An arginine on a strand of the target, together with a lysine two positions before it, forms a positively charged spot in a site otherwise made largely of nonpolar side chains and small polar loop residues. The target is a DUF4906 domain-containing protein from Chitinophaga, and the binder is a helical minibinder of 70 residues.

The target sequence is: MLTIKNYASKLGAVAILLGVTFAACKDDDAPASPTLRSKEFKLIKAISLTDSTQIGTVKLSENLDSSVNLSLTLSKTTKDTAHKVYVIYGVAATPLTDTIFKGNLTGTGASASVDIWKNLKTVTVNGQVRNFRYDSALAISAFAKVRFSAAKDSVIAIGNILKSAK

The starting binder sequence is: NDNYSNMTAAEQVPYAEILLRLAREKGMSQKIIRELERIIRKLKALPPDARPDADDSVALIMIAREIAAQ

Predicted structure:
Amino acid sequence: MLTIKNYASKLGAVAILLGVTFAACKDDDAPASPTLRSKEFKLIKAISLTDSTQIGTVKLSENLDSSVNLSLTLSKTTKDTAHKVYVIYGVAATPLTDTIFKGNLTGTGASASVDIWKNLKTVTVNGQVRNFRYDSALAISAFAKVRFSAAKDSVIAIGNILKSAK
Amino acid sequence: NDNYSNMTAAEQVPYAEILLRLAREKGMSQKIIRELERIIRKLKALPPDARPDADDSVALIMIAREIAAQ
């Protein structure tokens, strides 16, 4: 299979052509699917007052059924270590107390990811089920924080996400 | 695995106090001022060679970034 990108020509309807055959055509009368939205937020290795080296990413993405994914990726992890992942209300400089997510990212020695939300469609607010959409997520003031492990609580990645990232 | 984990409470105090002075001079939010004051009190209550709370150390870094961005 060839990887084919950037074909932006009209339908190759020139069937009577001397010597040249187009490999592929694209007809774009209507979108084959809606354009799905995504946004990435930086995580840094907060090791000094002046160093802000990026160590990972949080990605918000919209699915075809309007459900929402939120994933966290670290570009480097420690093999076989349960890195503790938190998403907390507020901003990293002045956090609030309530936690949106608490879970593990299993380290591989290289890049690794965890799903914070997978196909999230609804939330319950004051006993009421409400729709949850991509724009709902962007209205949340939150940050992500990753600890090395349960036994070693040093913070290895942190960053404002969603509304807190702007 | 990283510079802030090597600082003692006594070593962090002067940096936190500089940040508090800068935050006041720049008119940063009262949330930031109170958070710096809380961290400074907690650092001064620790033995001088103690390792500070990891969350407080990262909070100082993130506050420093907010001050620098203003």
């Amino acid at each position: 299979m060839l990887t084919i990108k950037n074909y932006a020509s009209k339908l190759g309807a020139v069937a009577i052509l001397l010597g040249v055959t187009f490999a592929a055509c694209k007809d774009d009368d209507a979108p084959a699917s809606p354009t799905l939205r995504s946004k990435e937020f930086k995580l840094i290795k907060a090791i000094s007052l002046t160093d802000s080296t990026q160590i990972g990413t949080v990605k918000l993405s919209e699915n075809l059924d309007s459900s929402v994914n939120l994933s966290l990726t670290l570009s480097k992890t420690t093999k076989d270590t349960a890195h503790k992942v938190y998403v907390i209300y507020g901003v990293a400089a002045t956090p609030l107390t309530d936690t949106i997510f608490k879970g593990n990212l299993t380290g591989t020695g290289a890049s690794a990811s965890v799903d914070i939300w997978k196909n999230l469609k609804t939330v319950t607010v004051n006993g009421q089920v409400r729709n949850f959409r991509y724009d709902s997520a962007l209205a949340i003031s939150a940050f992500a924080k990753v600890r090395f492990s349960a036994a070693k609580d040093s913070v290895i990645a942190i960053g404002n996400i969603l509304k807190s990232a702007k | 695995n990283d510079n802030y984990s090597n600082m003692t409470a006594a070593e962090q105090v002067p940096y936190a106090e500089i940040l508090l002075r800068l935050a006041r001079e720049k008119g940063m939010s009262q949330k930031i001022i109170r958070e710096l004051e809380r961290i400074i009190r907690k650092l001064k209550a620790l033995p001088p060679d103690a390792r500070p709370d990891a969350d407080d150390s990262v909070a100082l870094i993130m506050i420093a970034r907010e001050i620098a961005a203003q």

All structures and binding outcomes described here are computed predictions rather than measurements. In the starting complex, most contacts come from the binder's third helix, where D55 pairs with the target's K145 and R147, and V58, I61, M62, I63 and A64 lie against the target's strands and loops. Each design makes one edit to the working design, the best sequence up to that point, and is compared with it.

For A54K, the predicted outcome is essentially no change in affinity. The binder's A54, in the third helix, rests against the target's D153. Lysine keeps that contact, reaches the target's S154 and forms a salt bridge with D153. The new charge pair may only repay the cost of restraining and partly desolvating a flexible side chain. The starting sequence remains the working design.

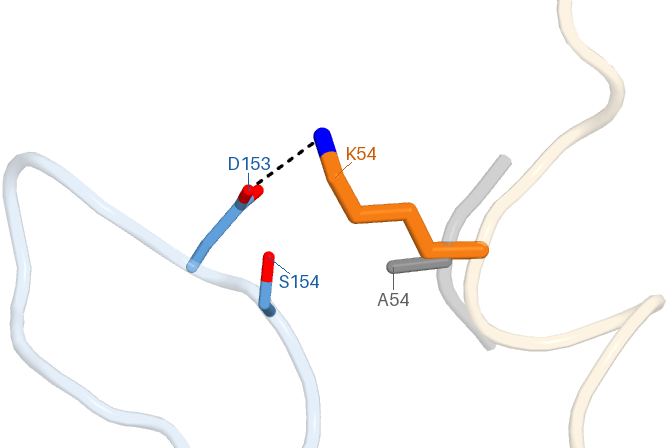
A54K is shown with the old side chain in gray, the new one in orange and the target's D153 and S154 in blue. In every panel, a dashed line is a polar contact in that particular model; the discussion ignores those that don't recur across predictions.

Checked in silico, R34E looks like a wash. Position 34 lies in the binder's second helix, and neither arginine nor glutamate holds a lasting contact with the target. This probably explains why even a reversal of charge is tolerated. The edit is not carried forward.

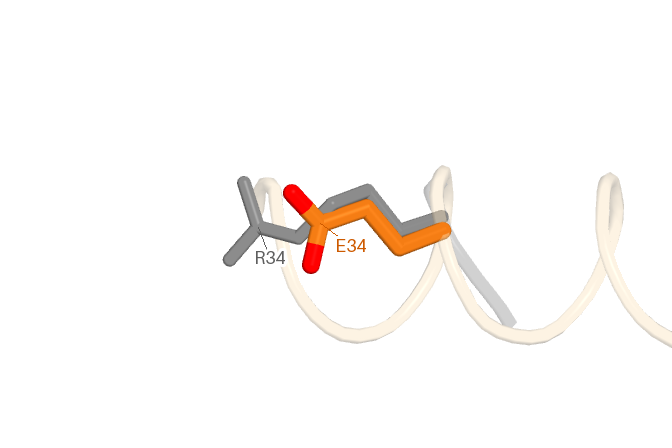
R34E is shown with no target residue near enough to be drawn.

The predicted affinity conferred by E66K trails that of the working design by a wide margin. In the binder's third helix, E66 only grazes the target's A93 and N160, and lysine finds no steady partner, although the binder's V58 gains contact with the target's A46. Such light contacts hardly explain the loss, which may instead reflect repulsion from the positive charges of the site. Glutamate stays.

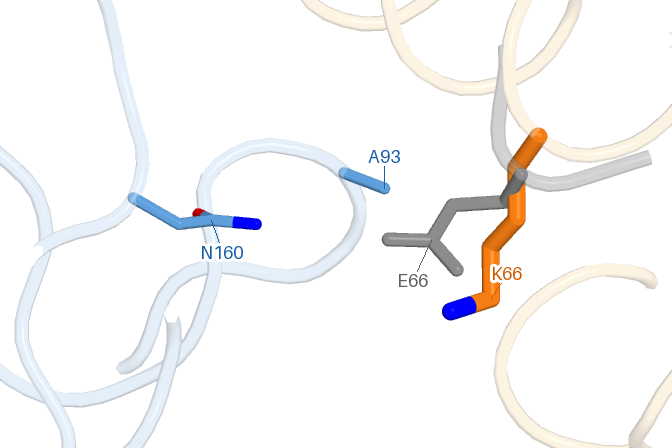
E66K is shown beside the target's A93 and N160.

The D55E variant's modelled affinity probably sinks far below that of the working design. The binder's D55 forms salt bridges with both K145 and R147 of the target, whereas the glutamate variant yields no reliable bound arrangement, so its contacts cannot be described. Since the charge is unchanged, the likely cause is geometry: one more methylene may carry the carboxylate out of the position that serves both partners. Aspartate is retained.

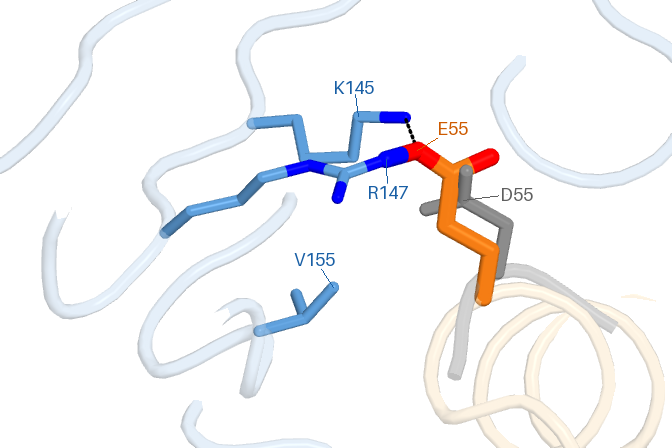
D55E is shown with the target's K145, R147 and V155.

With V58I, the prediction is a loss of affinity. The binder's V58 sits against the target's V155 and I158. Isoleucine, though larger, keeps only V155, and the backbone hydrogen bond between the binder's Y4 and the target's I47 disappears. The added bulk may shift the third helix enough to disturb contacts elsewhere. The edit is set aside.

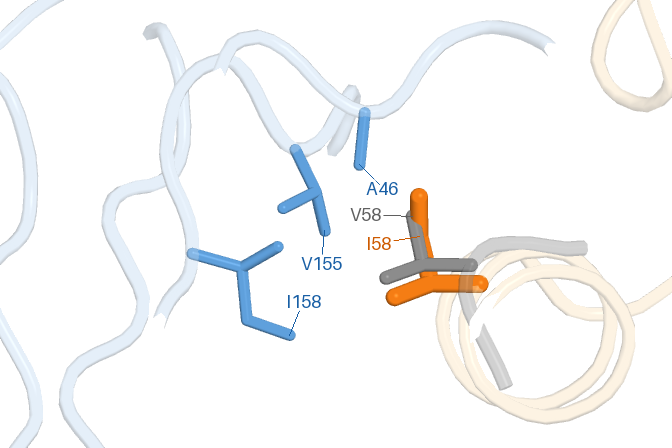
V58I is shown among the target's A46, V155 and I158.

In silico, A59I looks like an upgrade. Alanine at this position of the binder's third helix has no persistent contact, while isoleucine reaches the target's P95. A proline ring offers a nonpolar surface, and covering it with a branched aliphatic side chain plausibly accounts for the gain. The A59I variant becomes the working design.

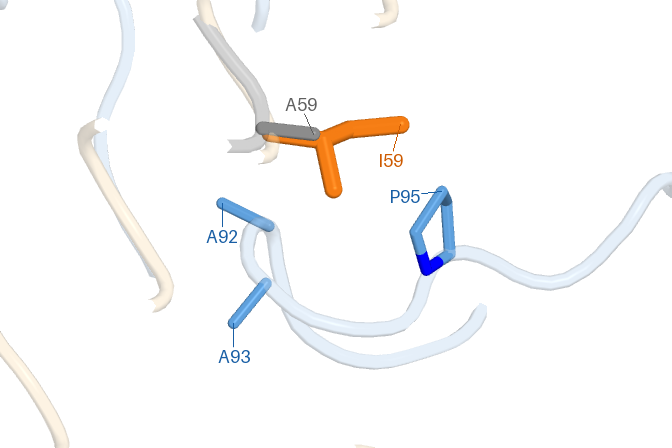
A59I is shown facing the target's A92, A93 and P95.

The computed affinity conferred by S5A roughly equals that of the working design. S5, in the binder's N-terminal loop, has no stable contact in this design, and alanine merely brushes the target's I47. The hydroxyl therefore seems to contribute little at this stage, and the edit is not kept.

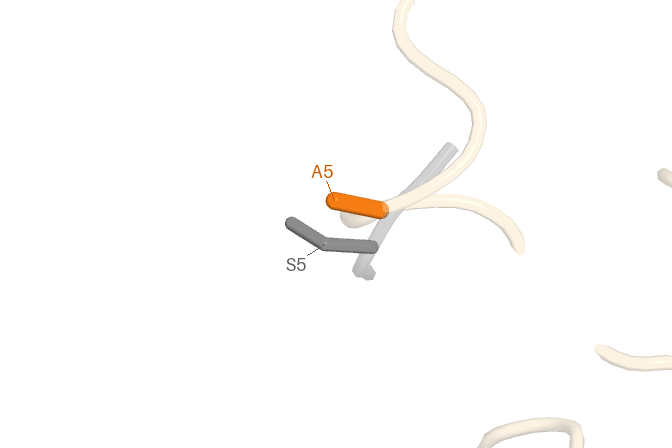
S5A is shown alone, as no target residue is close enough to be drawn.

The I63L variant's affinity is expected to fall below that of the working design. Both isomers lie against the target's A93 from the binder's third helix, so the contacts do not explain the difference. Isoleucine branches nearer the backbone than leucine and may simply fit this surface more closely. The binder keeps I63.

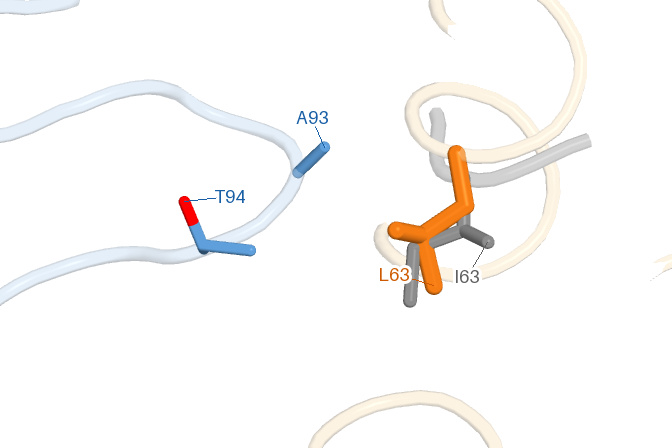
I63L is shown next to the target's A93 and T94.

For I61T, the predicted outcome is weaker binding. In the working design, the binder's I61 packs against the target's A46 and I47, whereas the smaller, polar threonine only skims A46, S48 and L49 on that loop. Elsewhere, the binder's V58 reaches the target's A46, and the binder's R65 gains hydrogen bonds to the target backbone at K45 and S48. These additions apparently cannot replace the lost nonpolar packing, and isoleucine stays.

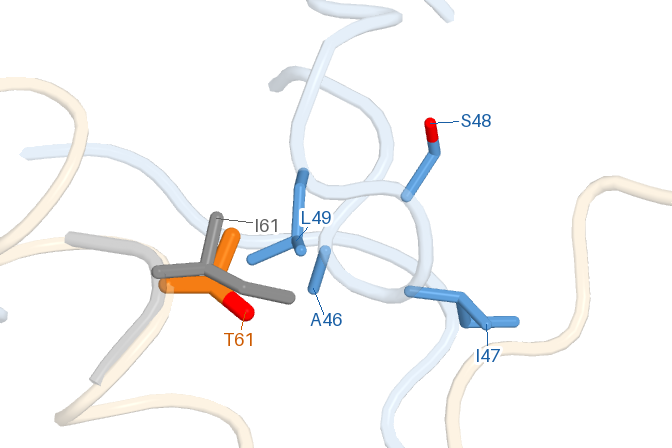
I61T is shown against the target's A46, I47, S48 and L49.

Modelled in the complex, E35M looks about neutral. The binder's E35, in the second helix, lightly touches the target's A93 and P95, while methionine settles against the target's T94. The closer contact brings no evident benefit, perhaps because it buries little surface or because the lost charge had some value. The working design is unchanged.

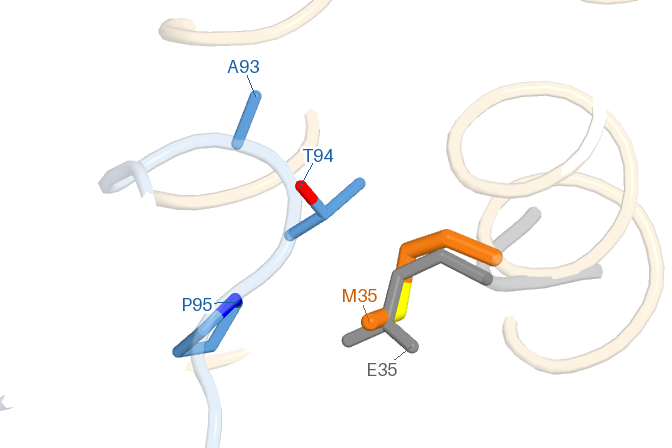
E35M is shown with the target's A93, T94 and P95.

The predicted affinity conferred by V58A exceeds that of the working design. Alanine gives up valine's contact with the target's I158 and keeps V155, while the binder's S5 gains a backbone hydrogen bond with the target's I47. Isoleucine here cost a backbone bond to the same target residue, so the two designs together suggest that a small side chain lets the helix and the N-terminal loop seat well at once. The working design is now V58A/A59I.

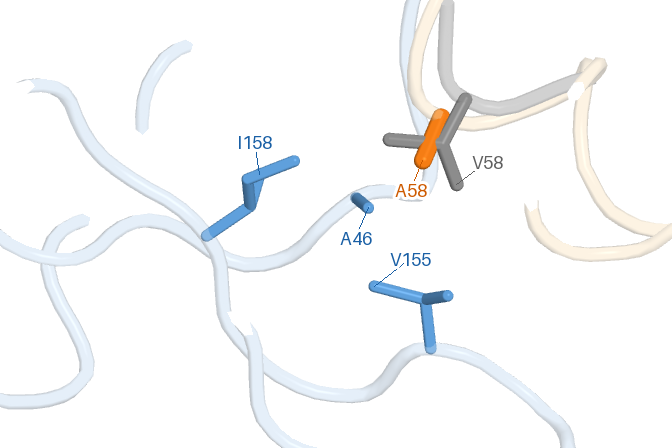
V58A is shown among the target's A46, V155 and I158.

The Y15F variant's computed affinity probably drops below that of the working design. Either ring, projecting from the binder's first helix, lies against the target's L49. Without the hydroxyl, however, the binder's Y4 leaves L49 and its S5 loses the backbone bond to the target's I47. The binder's R65 also trades its hydrogen bond with the target's S52 for bonds to the target backbone at K45, S48 and D51. The hydroxyl may help organize this region indirectly, and tyrosine is retained.

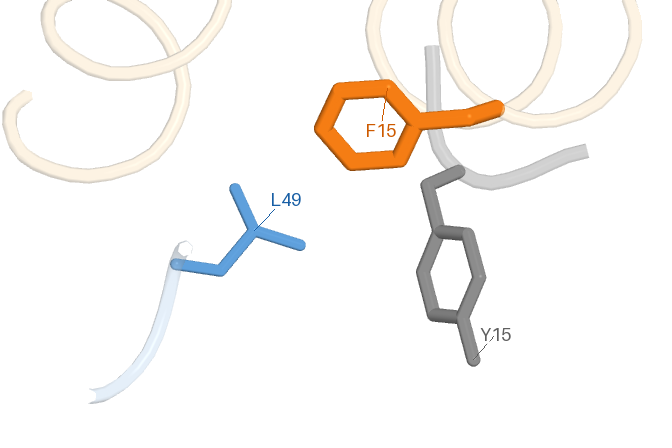
Y15F is shown beside the target's L49.

For A54L, the prediction is a large loss of affinity. Leucine lies against the target's S154 instead of D153, and the binder's S5 loses its backbone bond to the target's I47. Size alone is a doubtful explanation, since lysine is tolerated here in the starting sequence. More plausibly, bulk beside this polar loop carries a cost that lysine offsets with a salt bridge and leucine cannot. Alanine stays.

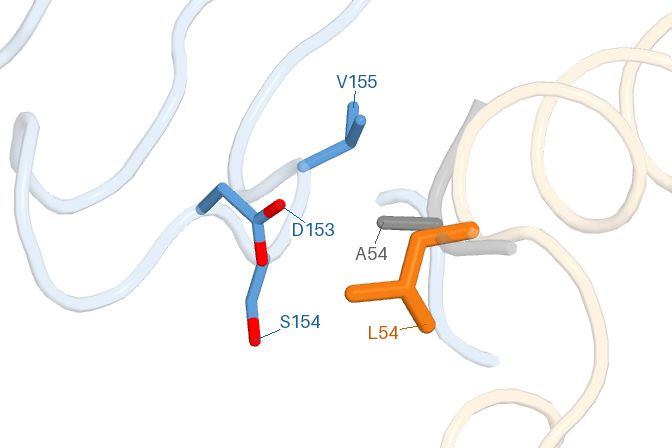
A54L is shown with the target's D153, S154 and V155.

Checked in silico, E35D looks like a severe downgrade. In the present working design the binder's E35 rests on the target's T94, whereas the shorter aspartate scarcely reaches A93 and T94. The binder's I32 comes into contact with T94, and the backbone bond from its S5 to the target's I47 is lost. Given the earlier tolerance of methionine, reach seems to matter more here than charge alone. The edit is dropped.

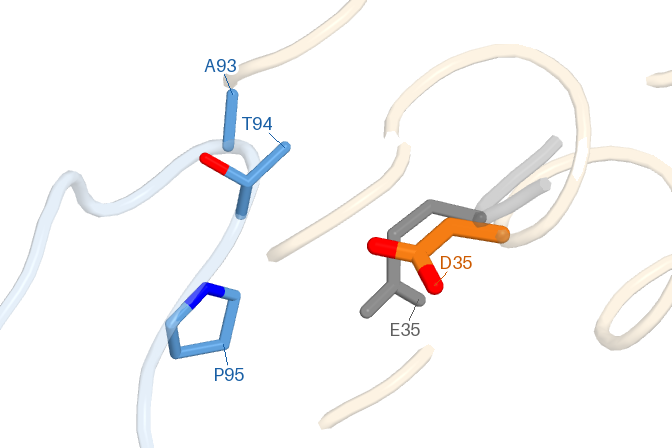
E35D is shown near the target's A93, T94 and P95.

The modelled affinity conferred by A54E falls far short of that of the working design. Glutamate touches the target's D153, as alanine does, and also S154, but it brings a negative charge close to the D153 carboxylate. Lysine contacts the same two residues without penalty, which points to repulsion between like charges as a likely cause. The binder keeps A54.

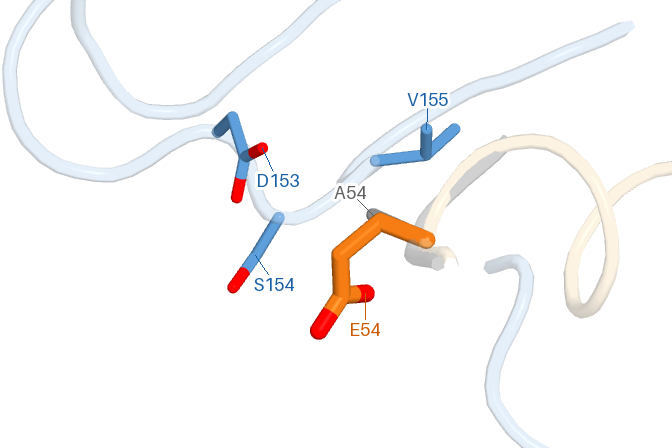
A54E is shown beside the target's D153, S154 and V155.

The E35R variant's affinity is predicted to sink below that of the working design. Arginine leaves the target's T94 to lie against P95 and hydrogen bond to its backbone. The binder's R51 gains a salt bridge with the target's D153, and the binder's R65 moves from the target's S52 to the backbone of K45 and S48. Meanwhile the binder's S5 and Y15 lose their respective holds on the target's I47 and L49. These losses appear to outweigh the new polar contacts, and glutamate is retained.

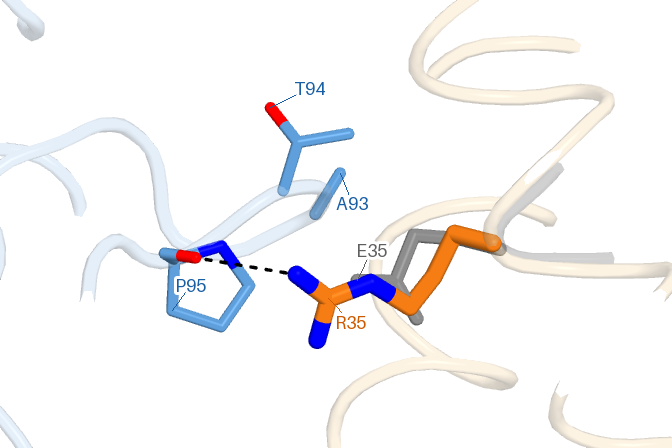
E35R is shown alongside the target's A93, T94 and P95.

With N3M, the predicted outcome is little change in affinity. The binder's N3, in the N-terminal loop, makes only glancing contact with the target's I47, whereas methionine packs against it, and the binder's R51 pairs with the target's D153. The cost of ordering a flexible side chain near the chain end may cancel these gains. The edit is not adopted.

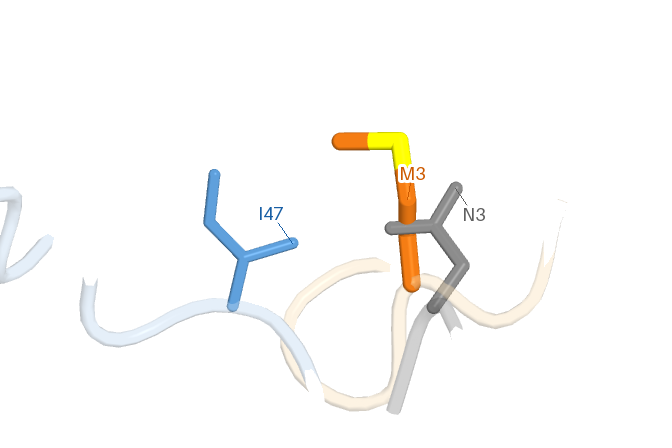
N3M is shown next to the target's I47.

In silico, M62Q looks like a downgrade. From the binder's third helix, both side chains contact the target's A92, A93 and I158, but glutamine places an amide among nonpolar groups, probably at a cost in desolvation. The binder's S5 also loses its backbone bond to the target's I47. The binder's R51 gains a salt bridge with the target's D153, while the binder's R65 exchanges the target's S52 for the backbone of K45 and D51. Methionine stays.

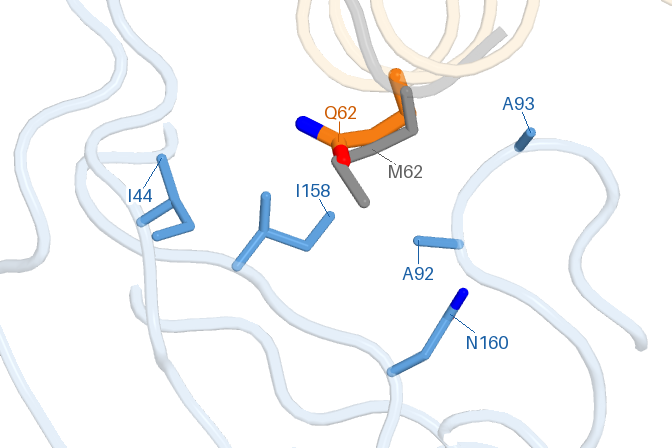
M62Q is shown among the target's I44, A92, A93, I158 and N160.

The computed affinity conferred by L60A exceeds that of the working design. Leucine and alanine alike only brush the target's L49 from the binder's third helix, so direct contact does not explain the gain. The binder's D2, however, now packs against L49, which suggests that removing bulk helps the N-terminal loop approach the target. The edit is carried forward.

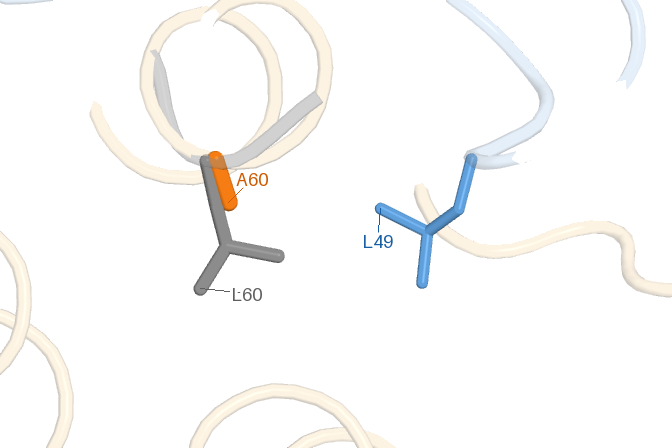
L60A is shown with the target's L49.

The best design overall is V58A/A59I/L60A, which has a confidently modelled interface and is predicted to bind far better than the start. Its sequence is: NDNYSNMTAAEQVPYAEILLRLAREKGMSQKIIRELERIIRKLKALPPDARPDADDSAIAIMIAREIAAQ

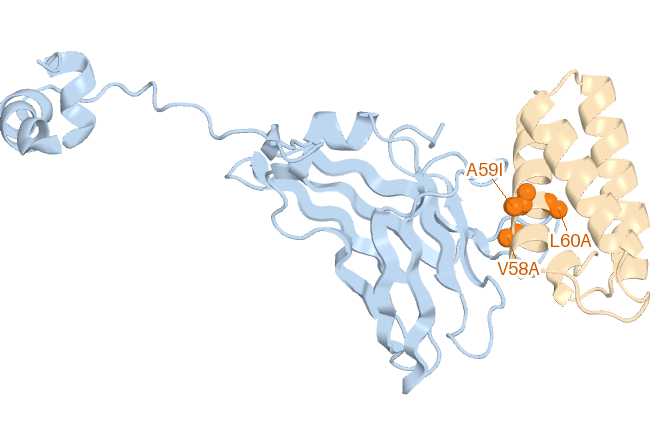
The final complex is shown with the target in pale blue, the binder in pale orange and the side chains that differ from the start as orange spheres.

The predictions favor a binder whose third helix carries the interface through both charge pairing and nonpolar fit. Binder position 55 calls for aspartate, opposite the target's K145 and R147. Position 66 favors glutamate over lysine, and in the final complex that glutamate forms a salt bridge with the target's K166. Isoleucines at binder positions 59 and 63 cover the target loop around A93 and P95, isoleucine at 61 covers the target's A46 to S48, and methionine at 62 lies among the target's I44, A92, A93 and I158. Alanine is favored at binder positions 58 and 60 and suffices at 54.

Outside that helix, the predictions favor tyrosine at binder position 15, against the target's L49, and a side chain at 35 that rests on the target's T94, as glutamate and methionine do. They also favor an N-terminal loop whose Y4 and S5 form backbone hydrogen bonds with the target's I47. They weigh against leucine or glutamate at binder position 54, a longer acid at 55, added bulk at 58, polar replacements at 61 and 62, leucine at 63, and aspartate or arginine at 35. On this surface, an added contact is a poor guide to predicted affinity unless the side chain also has the length, shape and charge that its position accommodates.